Q: The target is DNA-directed RNA polymerase subunit Rpo11 from Nitrososphaeria.

Target sequence: MHAEVTHARDKELEFKIHDVDISILYIIQHELQKNADNKFAGVVLKHPLIKEYMLKILTNKNEPYKALGESVESAIKFTNDLAGMLKLTIGN

Starting minibinder: QNKEIVSFEILLESLELYFAKVFELIEELIEKIKDDDDNEELYKLLKKAYKKAKKNGGPFSFYIIKLAIIAVSAKNKGNKKKVIEELKKFIKI

Computed backbone of the complex, before any changes:
Amino acid sequence: MHAEVTHARDKELEFKIHDVDISILYIIQHELQKNADNKFAGVVLKHPLIKEYMLKILTNKNEPYKALGESVESAIKFTNDLAGMLKLTIGN
Amino acid sequence: QNKEIVSFEILLESLELYFAKVFELIEELIEKIKDDDDNEELYKLLKKAYKKAKKNGGPFSFYIIKLAIIAVSAKNKGNKKKVIEELKKFIKI
Repeated sequence: MHAEVTHARDKELEFKIHDVDISILYIIQHELQKNADNKFAGVVLKHPLIKEYMLKILTNKNEPYKALGESVESAIKFTNDLAGMLKLTIGN
Repeated sequence: QNKEIVSFEILLESLELYFAKVFELIEELIEKIKDDDDNEELYKLLKKAYKKAKKNGGPFSFYIIKLAIIAVSAKNKGNKKKVIEELKKFIKI
């Protein structure tokens, strides 16, 4: 998996991501969209045959890299909670 | 400088590993349901739903989450007829 910044400004961040499960990106988009400071959060499938995606973030007050980091951490917590539910269910 | 992008790549790799673990746990739960419930239709539908979600994991990430919830419902001895109906709808999407 590789990420490359294609556009970066004070309240704007856009990057391409290769060789990643797009499900991960949609989870991150969902977490970003929960925060009202994020004016926009979107995942675009740029080149479906080569698994090239784009993620774009526009913030109002917060730094885009900080908003992104917090959203990924929230996604990790959500995924761990889901795994925990499954483990408990298996053990019953 | 892209220390931040490298940190993001590391976090994404971690998230991918956790997400792959969810797939493994769903499969384990499906096999436990088979062992517990001797219901061939339910098992076959769960396996089909798992294969669809794994194969189409990109824009259909909610399918794995929804499948996890459906499988938990099936294991907890809820209404199996309703679980089967939800699985049939899930597979048609």

All structures and binding effects here are computed predictions, not experimental measurements.

The binder's Leu15, in its first helix, rests against the target's Ile24, Ile28, Ala75 and Ile76. Would L15M leave binding unaffected?

A: No, predicted binding drops. Methionine keeps those neighbors and reaches the target's Ile27, so the contacts don't explain the loss; branched leucine may simply fit better. The starting design remains the parent, the best design so far.

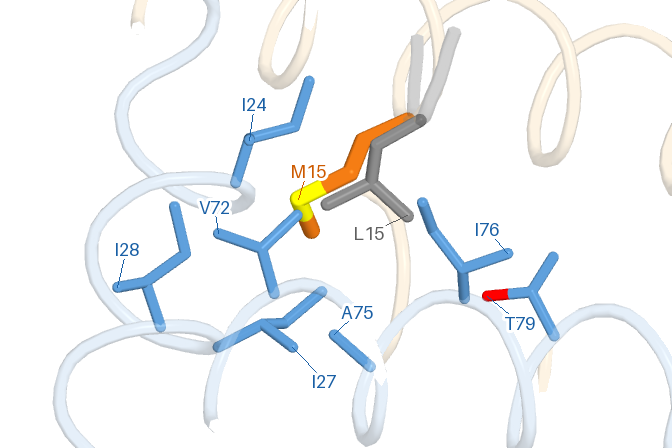
L15M is shown with the old side chain gray, the new one orange, and target residues including Ile24, Ile27 and Ile76 blue. The close-ups each come from a single predicted structure, whose polar contacts are dashed; only those that persist from model to model count as bonds in the text.

Q: Ile65, in the binder's third helix, touches the target's Phe78. Would I65T raise or lower binding relative to the parent?

A: Neither, by prediction, so the parent stays. Threonine only grazes the target's Leu82, suggesting that the Phe78 contact is dispensable.

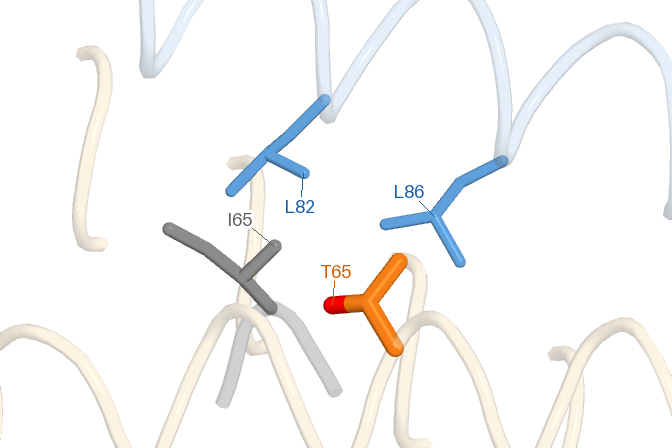
I65T is shown near target Leu82 and Leu86, with the old binder overlaid on the new pose.

Q: The binder's Lys32 lies against the target's Ile90. Would the K32R variant bind more weakly or more strongly?

A: Predicted binding is roughly equal, and the mutation is not kept. Arginine, also long and positive, makes the same contact.

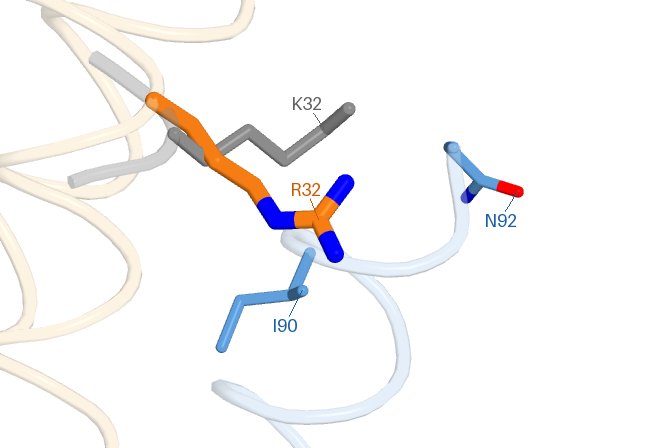
K32R is shown beside target Ile90 and Asn92.

Q: The binder's Glu16 touches target Val20 and Ile24 and hydrogen-bonds to Asp21's backbone. Its Tyr18 meets target Ile76, Thr79 and Asn80, Lys21 grazes target Lys87, and Glu28 meets target Ile90. Would E16S, Y18F, K21R and E28D together leave binding unchanged?

A: No, modelled binding falls, and the parent stays. Phe18 keeps tyrosine's contacts, but the shorter Ser16 and Asp28 hardly reach their partners, the Asp21 bond disappears, and Arg21 puts positive charge near target Lys87. Any of these could contribute.

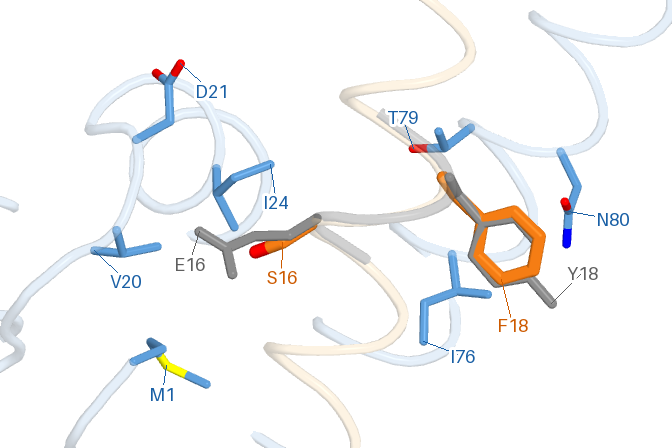
Y18F and E16S are shown with target residues including Asp21, Ile24, Ile76 and Asn80.

Q: The binder's Lys75 touches target Thr89 and hydrogen-bonds to Asn92's backbone. Should K75R raise binding or lower it?

A: Neither is expected. Arginine adds a hydrogen bond to the target's Thr89 backbone, perhaps offering little over bonding to water. Lysine stays.

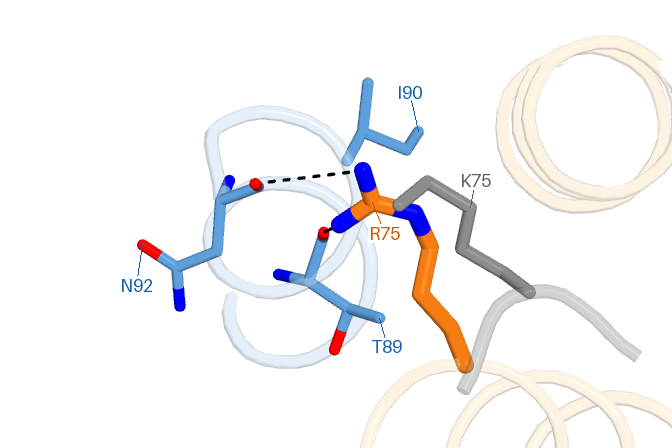
K75R is shown beside target Thr89, Ile90 and Asn92.

Q: The binder's Leu12 contacts the target's Met1. Would L12K bind more weakly than the parent, or more strongly?

A: Far more weakly, by prediction, with no reliable placement on the target. A charged side chain probably cannot replace leucine's nonpolar packing here.

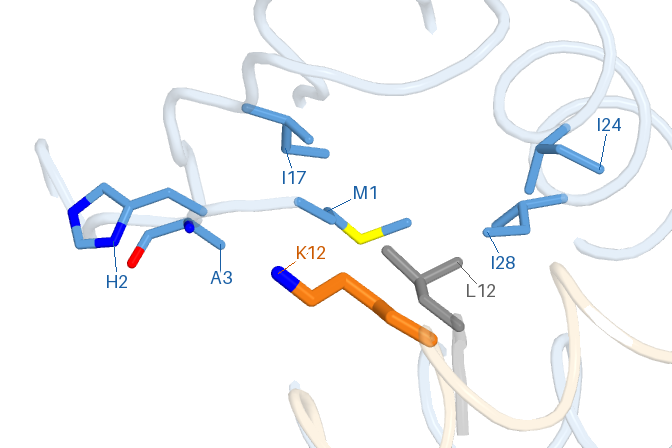
L12K is shown among target residues including Met1, Ile17, Ile24 and Ile28.

Q: The binder's Glu13 and Lys32 touch target Met1 and Ile90, while its Lys21 and Asn76 graze target Lys87 and Thr89. Is binding unaffected by E13L, K21S, K32R and N76D?

A: No, computed binding drops sharply, and no convincing complex emerges. K32R is neutral alone, so suspicion falls on the other mutations or the combination.

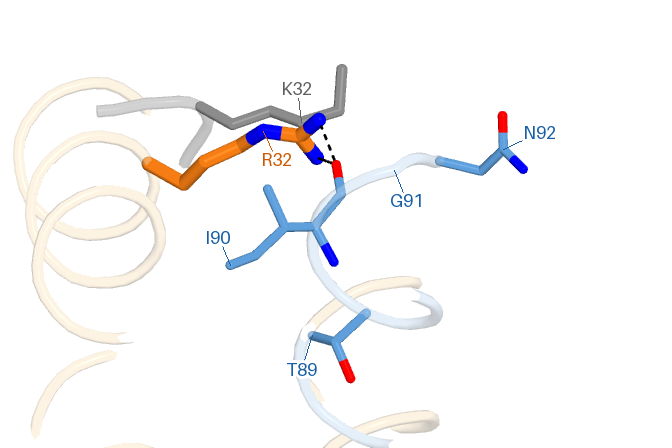
K32R is shown with target Thr89, Ile90, Gly91 and Asn92.

Q: The binder's Leu25 nestles among target Ala83, Leu86, Lys87 and Ile90. Its Leu11 meets target Val72, Ala68 meets target Leu82, and Glu16 bonds to target Asp21. Would L11V, E16L, L25Y and A68M raise or lower binding?

A: They lower predicted binding greatly, leaving the binder's placement uncertain. The larger Tyr25 and Met68 may crowd the target helix, though this trial isolates neither.

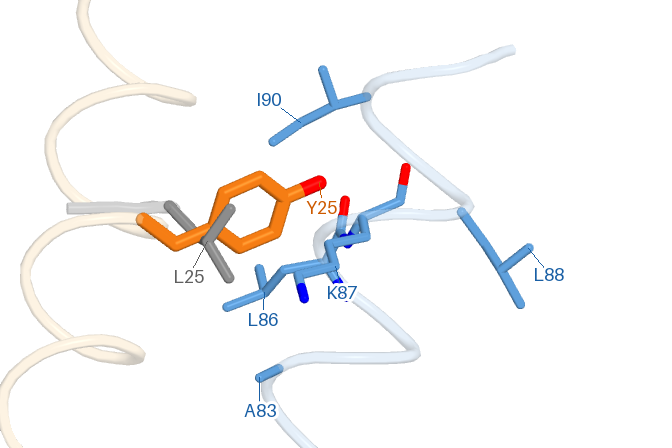
L25Y is shown near target Ala83, Leu86, Lys87 and Ile90, with the variant overlaid on the earlier pose.

Q: Ser14, in the binder's first helix, has no consistent target contact. Would S14K make binding weaker or stronger?

A: Stronger, the prediction says. Lysine reaches the target's Ile76, plausibly laying its hydrocarbon stem on that nonpolar side chain while its charge stays in water. This variant becomes the parent.

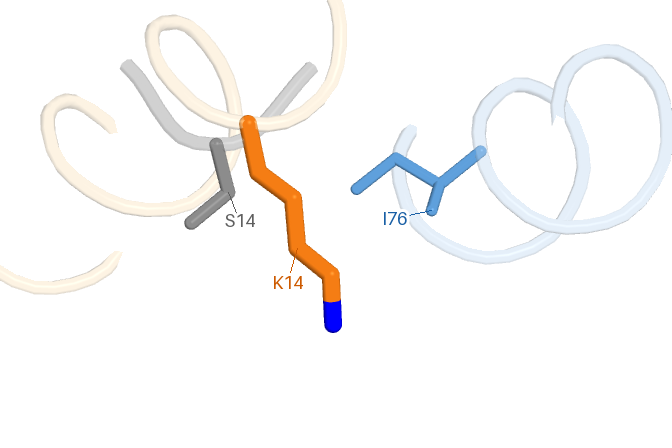
S14K is shown beside target Ile76.

Q: The binder's Leu25 still meets target Ala83, Leu86, Lys87 and Ile90. Would L25K leave binding as it is?

A: No, predicted binding falls steeply. Lysine retains only Leu86 and Ile90 of those partners, and binder Glu16 loses its bond to target Asp21. The likely cost is placing charge in a nonpolar patch beside the target's positive Lys87.

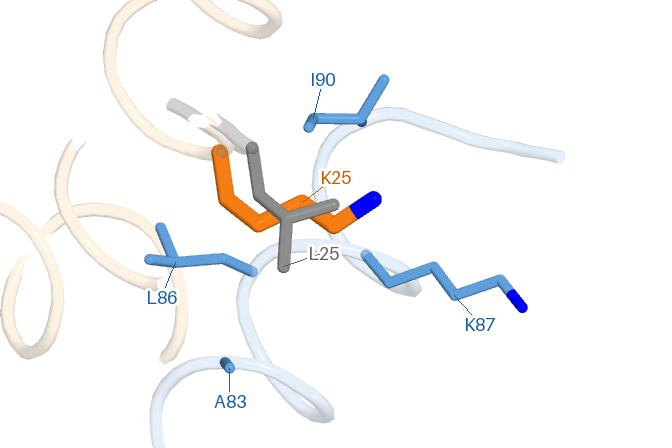
L25K is shown with target Ala83, Leu86, Lys87 and Ile90.

Q: In this parent, Glu16 bonds to the target's Asp21 backbone and touches its Ile24. Would E16M raise or lower binding?

A: It is expected to lower it. Methionine touches target Val20 and Ile24 but cannot replace the hydrogen bond, and binder Glu9 loses its bond to target His2. Extra nonpolar contact apparently fails to compensate.

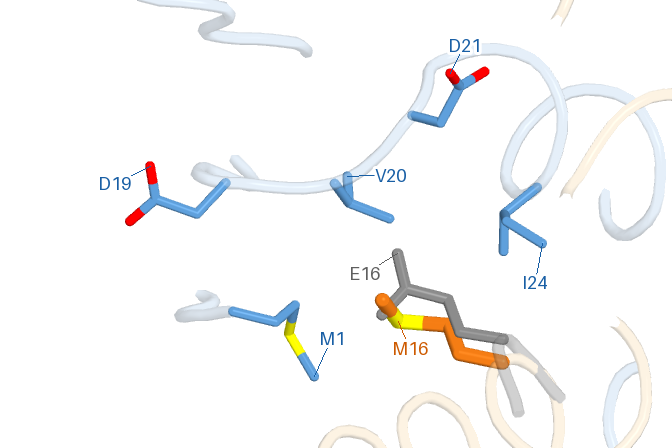
E16M is shown near target Val20, Asp21 and Ile24.

Q: The binder's Glu4, Glu13 and Ile65 touch target Tyr65, Met1 and Phe78 respectively, and its Leu15 sits among target isoleucines. Would a variant with E4K, E13R, L15R and I65H bind more weakly or more strongly?

A: Much more weakly in the prediction, which finds no dependable bound arrangement. Burying arginine at position 15 is a plausible cause, but the other mutations may contribute.

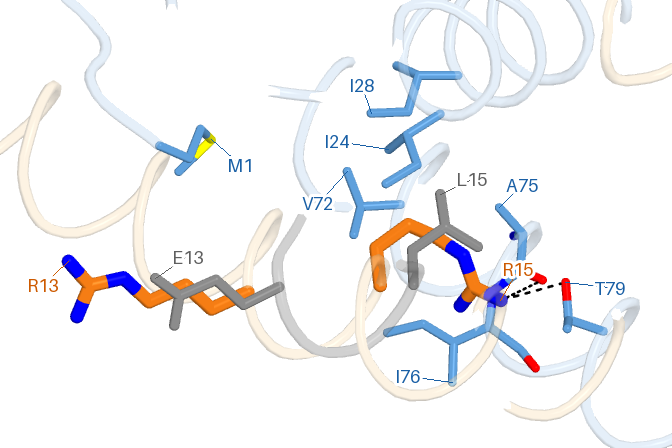
L15R and E13R are shown with target residues including Met1, Ile24, Ile28 and Ile76.

Q: The binder's Glu4 touches target Tyr65, Leu11 meets target Val72, Glu73 and Ile76, and Leu25 and Lys32 share target Ile90. Would E4V, L11F, L25T and K32Y leave binding unaffected?

A: No, modelled binding is far weaker, and the docking becomes uncertain. Threonine may underfill the site of binder Leu25, or Phe11 may crowd the target; the trial cannot separate these.

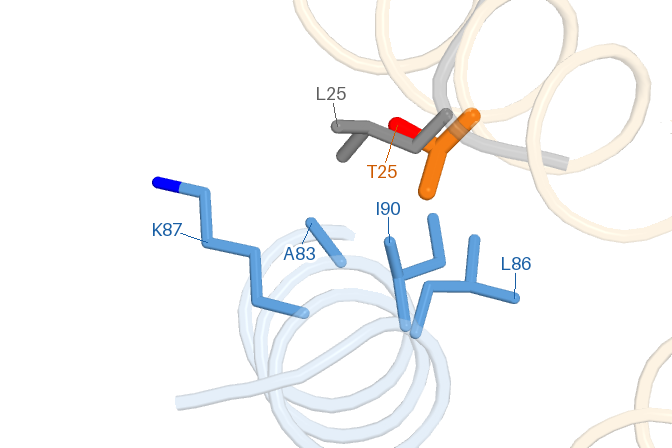
L25T is shown beside target Ala83, Leu86, Lys87 and Ile90.

Q: Ala68, in the binder's third helix, fits against target Leu82 and Leu86. Should A68Y raise or lower binding?

A: It lowers computed binding substantially. Tyrosine makes no lasting target contact, and binder Val22 loses target Leu82. The ring probably needs more room than exists, shifting the interface.

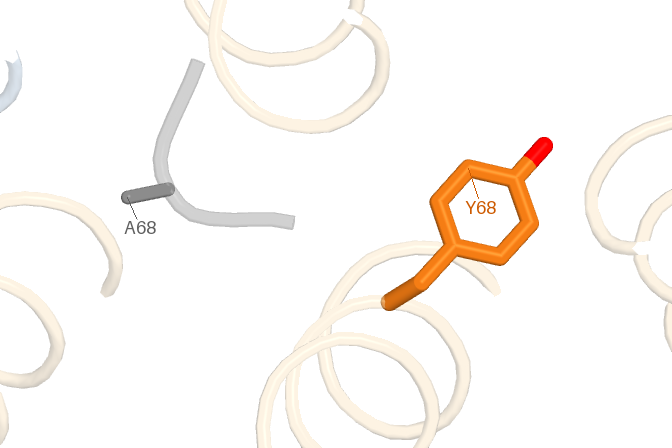
A68Y is shown with the old binder overlaid on the new pose and no target residue near enough to draw.

Q: The binder's Tyr18 meets target Ile76, Thr79 and Asn80, and Phe19 meets target Ser23, Ile24 and Ile27. Its loop residue Gly57 bonds through the backbone to target Ser23, while Asn2 has no stable partner. Would N2R, Y18N, F19L and G57V make binding weaker or stronger?

A: Stronger, by prediction, and all four pass into the new parent. Asn18 hydrogen-bonds to target Thr79, Asn80 and the Ile76 backbone. Leu19 retains target Ile24 and Ile27, Val57 trades the Ser23 bond for contact with target Ile22, and Arg2 remains unengaged. Matching the target's polar patch may help, but no mutation can be credited alone.

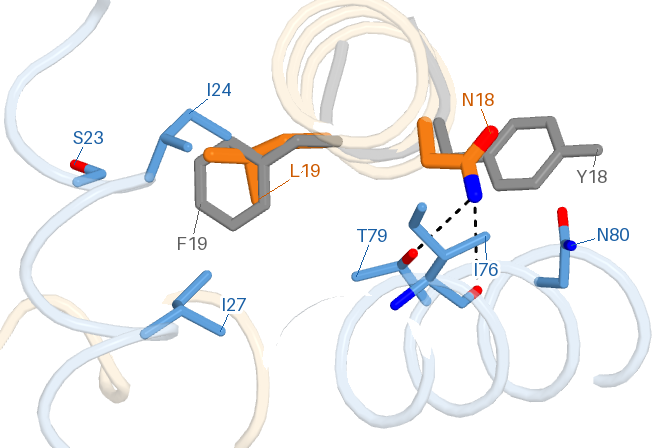
Y18N and F19L are shown with target residues including Ile24, Ile27, Thr79 and Asn80.

Q: The binder's Val6 makes no regular contact with the target. Is it true that V6F would leave binding unaffected?

A: Yes, predicted binding is essentially unchanged. Phenylalanine finds no target partner either, and valine stays.

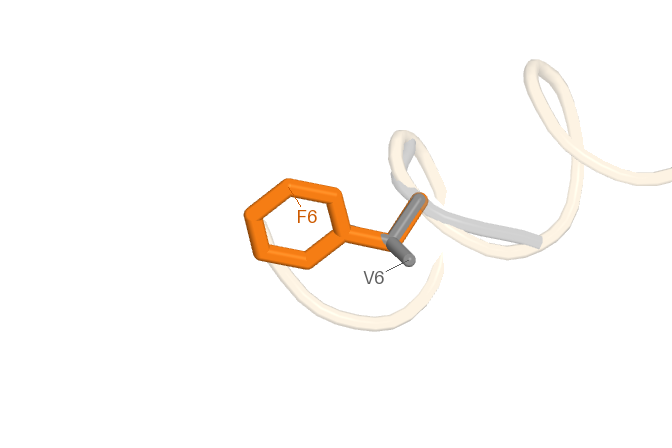
V6F is shown with no target residue close enough to draw.

Q: Phe90, in the binder's fourth helix, also lacks a consistent target contact. Would F90N raise or lower binding?

A: It lowers modelled binding sharply. Asparagine doesn't engage the target either, yet contacts shift elsewhere: binder Glu9 loses its bond to target His2, and binder Ile65 leaves target Phe78. Phenylalanine may support the binder's own fold.

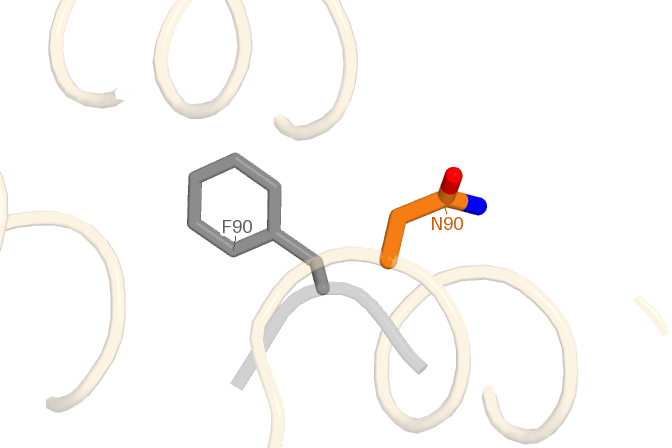
F90N is shown with the old binder overlaid on the new pose and no target residue within drawing range.

Q: The binder's Glu13 touches target Met1, Lys14 meets target Ile76, Pro59 grazes target Tyr26, and Ile65 meets target Phe78 and Leu82. Would E13Y, K14L, P59A and I65E make binding weaker or stronger?

A: Probably neither; the predictions are roughly equal, so the parent stays. Tyr13 and Leu14 only brush their partners and Ala59 loses contact, while Glu65 keeps both neighbors. New contacts, including binder Val57 with target Tyr26, may offset the losses.

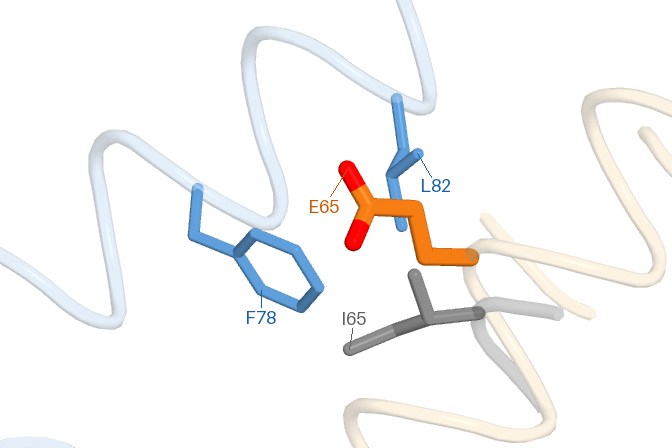
I65E is shown beside target Phe78 and Leu82.

Q: Which design comes out best overall?

A: The one carrying N2R, S14K, Y18N, F19L and G57V. It has a confidently modelled interface and is predicted to bind far better than the start.

Its sequence: QRKEIVSFEILLEKLELNLAKVFELIEELIEKIKDDDDNEELYKLLKKAYKKAKKNVGPFSFYIIKLAIIAVSAKNKGNKKKVIEELKKFIKI

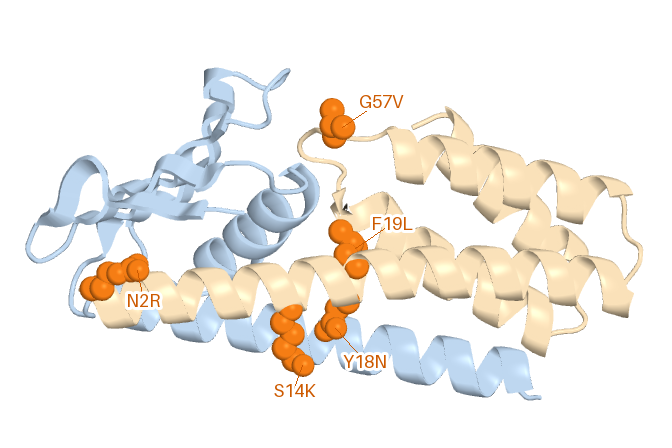
The final complex is shown with the target pale blue, the binder pale orange and the side chains that differ from the start as orange spheres.

Q: What does this target want from a binder?

A: The predictions favor a long helix with a nonpolar face. Binder Phe8, Leu11, Leu12, Leu15 and Leu19 cover the target from Met1 and Phe15 across to Ile27 and Ile76, while binder Val22, Leu25, Ile26 and Leu29 follow the target helix from Leu82 to Ile90. Leucine fares best among the residues tried at 12, 15 and 25.

Around that face, they favor Lys14 reaching target Ile76, and glutamate at 16, although its Asp21 bond is absent from the final model. Binder Glu9 hydrogen-bonds to target His2 and Ala3, and Asn18 suits target Thr79 and Asn80, though its benefit is seen only alongside other mutations. Binder position 65 tolerates polar replacements, and arginine adds nothing at 32 or 75.

The predictions argue against positive charge at binder positions 12, 25 and probably 15, against bulk in place of Ala68, and against a small polar replacement for Phe90, even though it lies outside the interface.